Scientist: How does a nanobody grip a patch of helix and loop where greasy and aromatic side chains sit beside positive charges? The target is a DUF4248 domain-containing protein from Spirosoma arboris.

Target sequence: MALYKYRACFMTDIAKRAGYNDVTLFQCCLTPDDWIEMIKLGWVPYRKKMNPPVVQYLMDKFVPGYDH

Starting nanobody, numbered sequentially rather than by an antibody scheme: QVQLVESGGGLVQAGGSLRLSCAASGSTSGINIMGWYRQAPGKQRDFLAVIVNSGYTTYADSVKGRFTISRDNAKNTAYLQMNSLKVEDTAVYYCAAFVYGPGITDYWGQGTQVTVSS

In silico complex, binder last:
């Protein structure tokens, strides 16, 4: 059973933790490879809340050392 | 900037097949992901499948093995081959295109009705 460090959350939550006031500015740091990896982990375009595997990927890459 | 037109919907008996097409026009060189979604009456819009411009595909569990997404990049057209159709597949089917940029921008077609009779 895979245990994920983070609960499901919105892209805006991750953007805020990464220091962005605007989620769009954070999203422009995502590469095409990031979008492909997110889709493999279960991200679905159109749905705003992201599942824990996607959240973990983004947090590990963009917010390393986050303890909350 | 991107217009999507779905076609191929209609009435089909359970166990049958349909192929949906989604033609994209406009600023199509920026389209990175194309996908298919559906919405049954009284329900939320459900994800079915996406195809990335690299050729990678993924499917919702409910349609895996029965539905196949493909793309003709020269025609800027995505297809959804639907086999072994069930009454519960009855819905309006929507094509979507997604463009990377500042964030991700979504474009949607008008939808095409698929009705599966028993």

Colleague: Every structure and effect here is computed, with no lab measurement behind it. The starting design, our first baseline, has no reliable docked position.

Scientist: What does F98T+I104R in the nanobody do to the interaction?

Colleague: It is predicted to loosen it. Two hydrophobic CDR3 residues turn polar, but neither design docks convincingly, so contacts cannot explain the drop. The baseline stays.

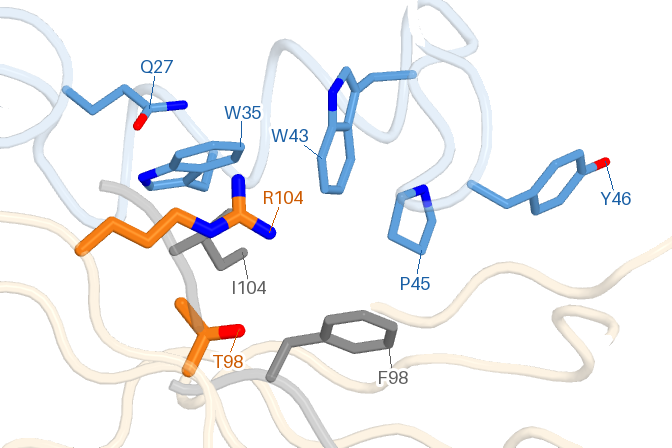
F98T+I104R near target W35, W43 and P45, with old side chains gray, new ones orange and target residues blue. Each close-up shows one of several predicted models, with close polar atoms joined by dashes; the text follows the consensus of the predictions, so the two can differ.

Scientist: Will the target be bound less tightly after Y56E+T58V+Y100F+P102K?

Colleague: No, more tightly in the prediction, and this becomes the baseline. A defined pose appears. In CDR2, E56 forms a salt bridge with target K40, and V58 lies against that lysine. In CDR3, F100 meets target P32, W35 and I36, while K102 grazes target C28. Charge pairing and hydrophobic burial may both help, though no single replacement can take the credit.

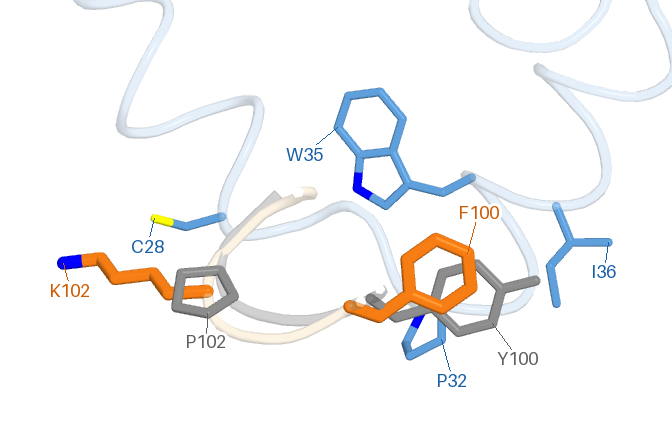
Y100F+P102K with target C28, P32, W35 and I36.

Scientist: Is binding worse or better with V52D+G103Y?

Colleague: Far worse, as modelled, so both are dropped. V52 in CDR2 touches target I36, and G103 in CDR3 brushes target W35. With a charge at one and a bulky ring at the other, the pose becomes uncertain. Either could be responsible.

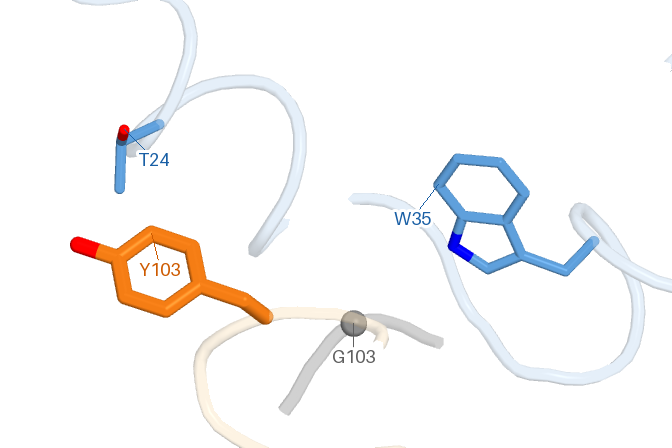
G103Y with target T24 and W35.

Scientist: Does S29F+N32L make the binder stick better?

Colleague: Yes, predicted binding improves, and both join the baseline. Neither CDR1 position had a stable contact. F29 still has none, but L32 reaches target I36, plausibly a good hydrophobic match. The binder's I104 also gains target I39, while its Y37 and F98 lose target Y46 and P45, respectively.

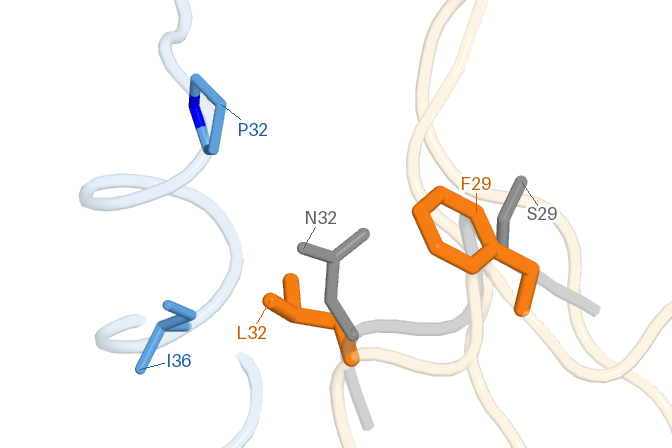
S29F+N32L with target P32 and I36.

Scientist: Assume E56V is introduced. Is binding predicted to drop?

Colleague: Yes, sharply, and the docking becomes unreliable. Valine cannot make the salt bridge to target K40, which suggests that this charge pair helps anchor the binder. E56 stays.

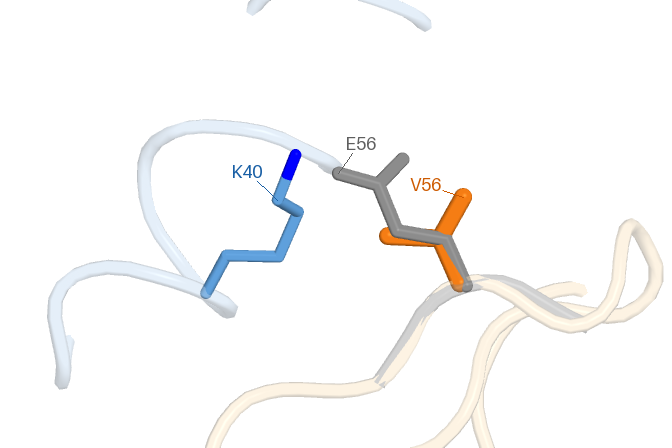
E56V with target K40.

Scientist: L32F+E56Y+F100Y+G103Y: keep or toss?

Colleague: Toss; predicted binding worsens and no clear pose remains. The replacements remove the acid facing target K40, enlarge the residue against target I36, add a hydroxyl near target T31, P32 and W35, and fill out a glycine with no regular partner. Their effects cannot be separated.

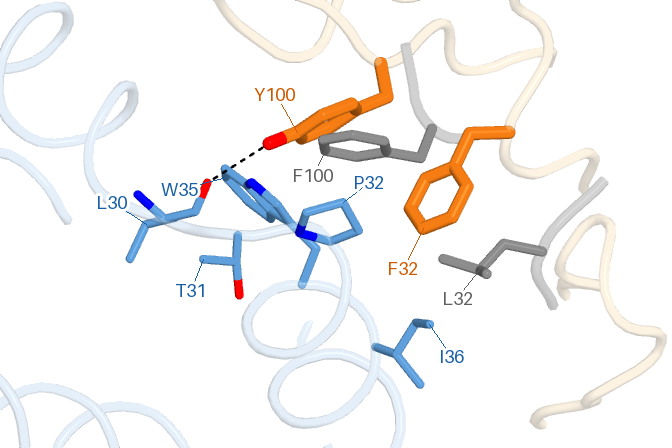
L32F+F100Y with target T31, P32, W35 and I36.

Scientist: What does I33F do to the interaction?

Colleague: It loosens it in the model, so I33 stays. This CDR1 isoleucine rests on target I36 and I39, whereas phenylalanine meets W35 and I39. The binder's F98 and I104 lose target I39, and its F100 loses target P32, although its Y37 and F98 gain target P45. The ring seems to unsettle its neighbours.

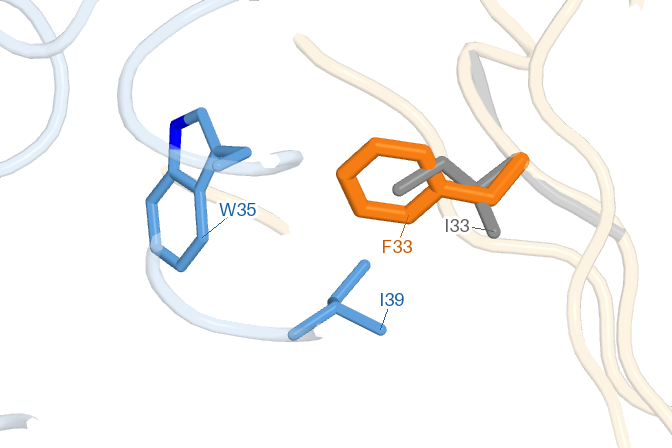
I33F with target W35 and I39.

Scientist: Will the target be bound less tightly after L32F+I33L+E56V+F100L?

Colleague: Yes, that is the prediction, and the baseline stands. F32 adds target P32 to I36, but L33 only skims target I39, V56 lets go of target K40, and L100 loses target T31. A pose survives despite E56V, so that salt bridge is not required for docking in every background.

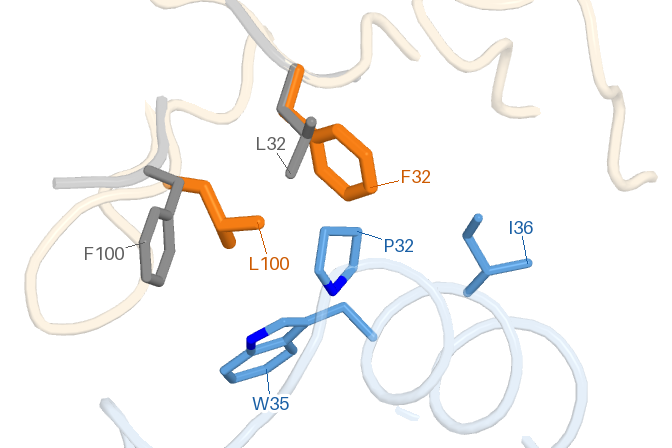
L32F+F100L with target P32, W35 and I36.

Scientist: Is binding worse or better with G103Y+D106V?

Colleague: The prediction is far worse, with no trustworthy pose, so neither is kept. D106 in CDR3 lies against target P45, while G103 has no lasting contact. Glycine may permit a loop shape that tyrosine disfavors, but G103Y never appears alone.

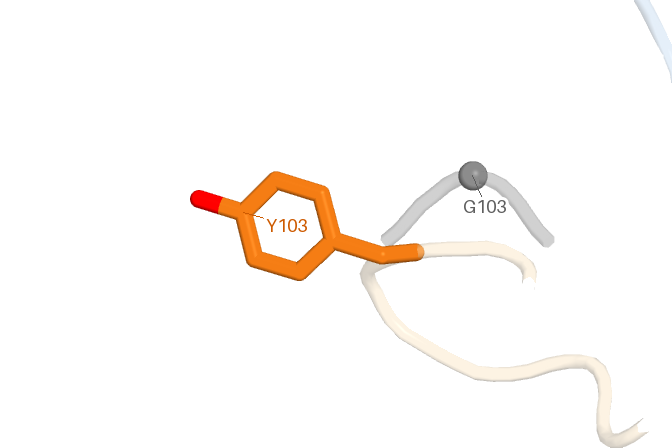
The G103Y replacement in the binder.

Scientist: Does I33W make the binder stick better?

Colleague: No, computed binding worsens, and isoleucine stays. Tryptophan reaches target P32, W35 and I36 but leaves I39. The binder's I104 loses target I39 too, though its K102 gains target C28. As with phenylalanine, a larger side chain appears to fit less well.

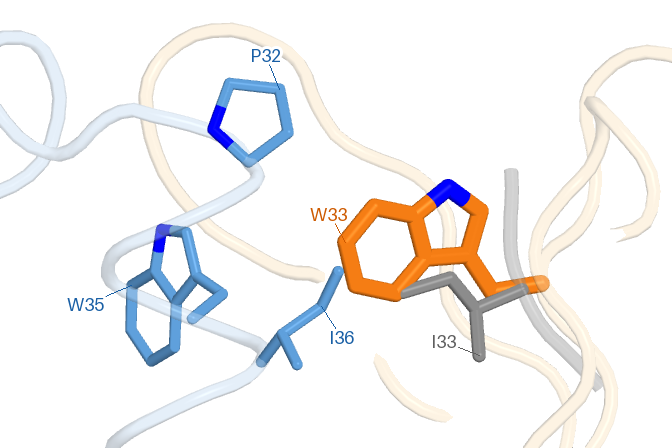
I33W with target P32, W35 and I36.

Scientist: Assume G30S+I33Y+V58S+F100G is introduced. Is binding predicted to drop?

Colleague: Yes, steeply, with no dependable pose, so the baseline holds. G30 has no consistent partner, but the mutant also puts a ring at 33, shrinks the valine beside target K40 and removes the ring covering target T31, P32 and W35. Lost hydrophobic packing is a plausible cause.

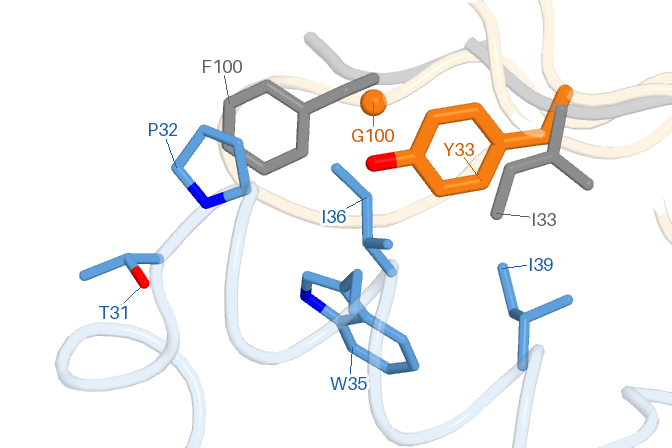
I33Y+F100G with target T31, P32, W35, I36 and I39.

Scientist: I104K: keep or toss?

Colleague: Toss; modelled binding falls a long way and the pose is lost. I104 nestles among target W35, I39 and W43. Burying a charge there is probably costly, especially near a target surface that is already positive.

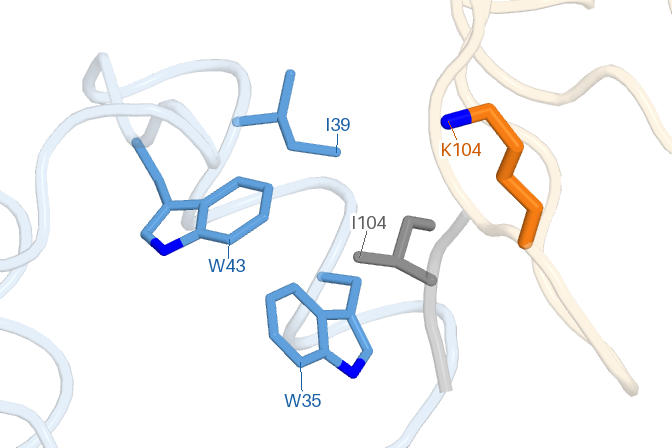
I104K with target W35, I39 and W43.

Scientist: What does V52D+F100W do to the interaction?

Colleague: It is predicted to tighten it greatly, giving a new baseline. V52 touches target I36 and K40, whereas D52 gives up I36 and forms another salt bridge to K40. W100 covers the same target T31, P32 and W35 with a broader ring. The binder's I33 shifts from target I36 to K40, and its I104 loses target I39 and W43. The credit cannot be divided, but the earlier drop with V52D evidently depends on its partner or background.

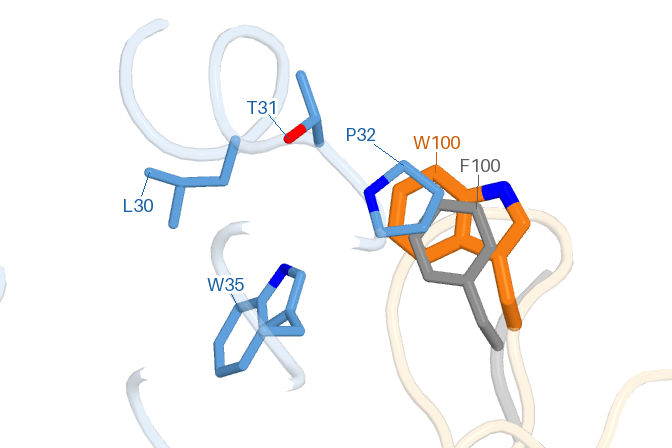
F100W with target L30, T31, P32 and W35.

Scientist: Will the target be bound less tightly after I33F+D106V?

Colleague: Yes, much less tightly by prediction, and both are discarded. I33 sits against target I39 and K40, and D106 against target P45, but the mutant has no convincing placement. I33F already fares poorly alone, while the share of D106V remains unknown.

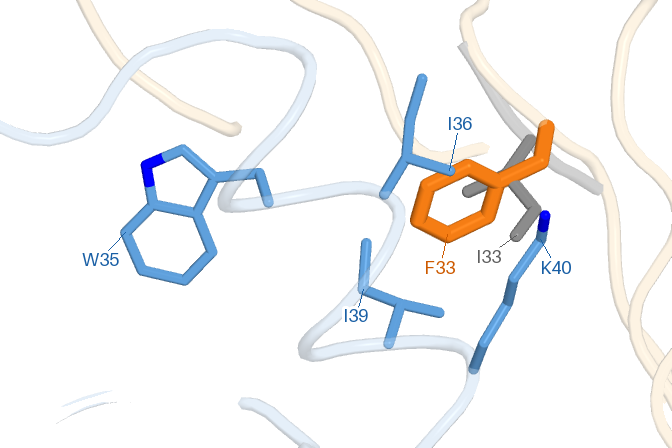
I33F with target W35, I36, I39 and K40.

Scientist: Is binding worse or better with T105E?

Colleague: Better, as computed, and it enters the baseline. Neither residue at this CDR3 position holds a contact with the target, so contacts do not explain the gain. Longer-range attraction to the positive site is one possibility.

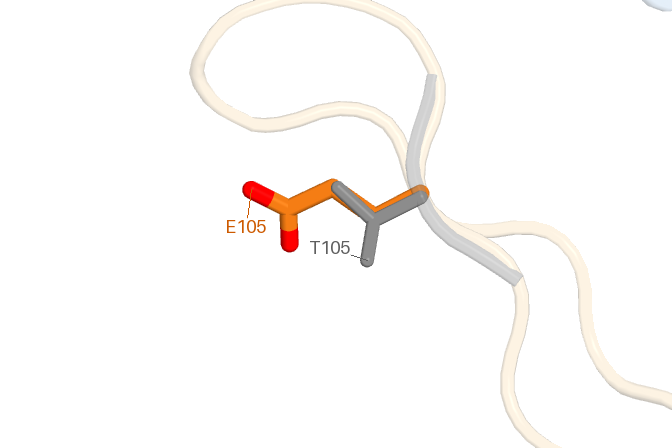
The T105E replacement in the binder.

Scientist: Does L32I+F98S make the binder stick better?

Colleague: No, predicted binding is far worse and the docking is in doubt, so the baseline stays. L32 contacts target P32 and I36, and F98 spans target I39, W43 and P45. Serine could hardly fill the ring's space, though the altered branching at 32 may matter too.

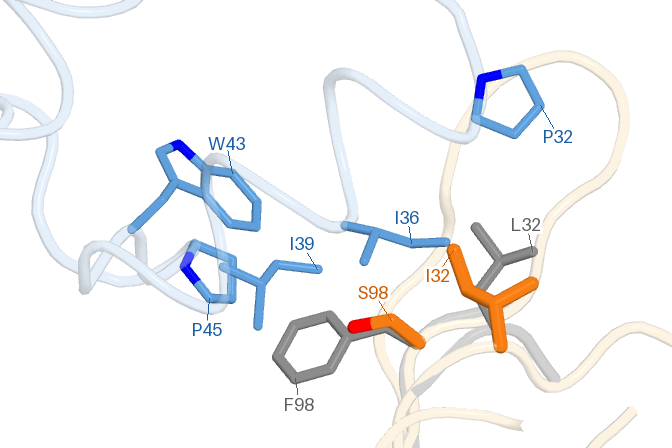
L32I+F98S with target P32, I36, I39, W43 and P45.

Scientist: Assume E56Y+V58T+W100Y+I104A is introduced. Is binding predicted to drop?

Colleague: Yes, heavily, leaving no credible pose. Around target K40, the mutant removes a salt bridge and makes a neighbour more polar. It also shrinks two side chains resting on target W35, so both regions probably suffer. None of it is kept.

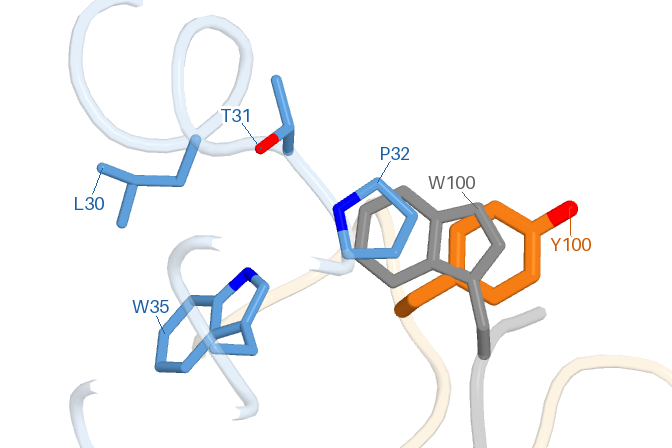
W100Y with target L30, T31, P32 and W35.

Scientist: Which design comes out best overall?

Colleague: The one carrying S29F+N32L+V52D+Y56E+T58V+Y100W+P102K+T105E. It has a confidently modelled interface and is predicted to bind far better than the start.

Final sequence: QVQLVESGGGLVQAGGSLRLSCAASGSTFGILIMGWYRQAPGKQRDFLAVIDNSGETVYADSVKGRFTISRDNAKNTAYLQMNSLKVEDTAVYYCAAFVWGKGIEDYWGQGTQVTVSS

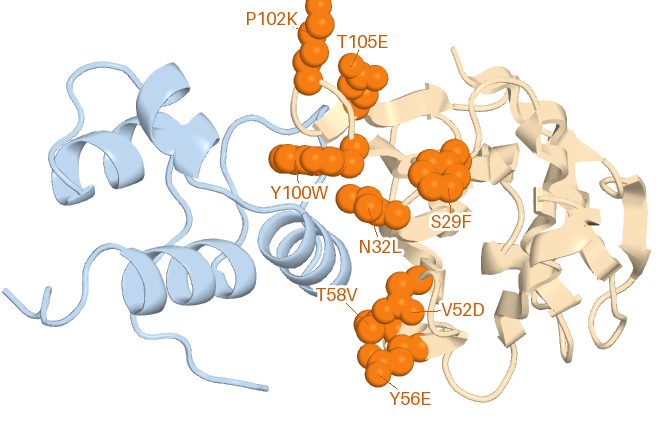
The whole final complex, with the target pale blue, the binder pale orange and side chains that differ from the start as orange spheres.

Scientist: So what does this target want from a binder?

Colleague: The predictions favor acids at binder positions 52 and 56 pairing with target K40, flanked by V50 and V58. Along the target helix they favor hydrophobic side chains: L32 on P32 and I36, a compact I33 on I39 and K40, a broad W100 over T31, P32 and W35, and I104 on W35. The binder's F98 bridges to the target loop at W43 and P45, and its D106 also meets P45. Framework residues complete that side, with Y37 on target V44, W108 on target P45 and Y46, and hydrogen bonds from Q44 and R45 to the target's Y46 and R47 stretch.

On single replacements, the predictions favor glutamate at 105 and argue against large rings at 33, lysine at 104 and valine at 56. Small polar residues at 98, tyrosine at 103 and valine at 106 also look unfavorable, though that evidence comes only from combined replacements.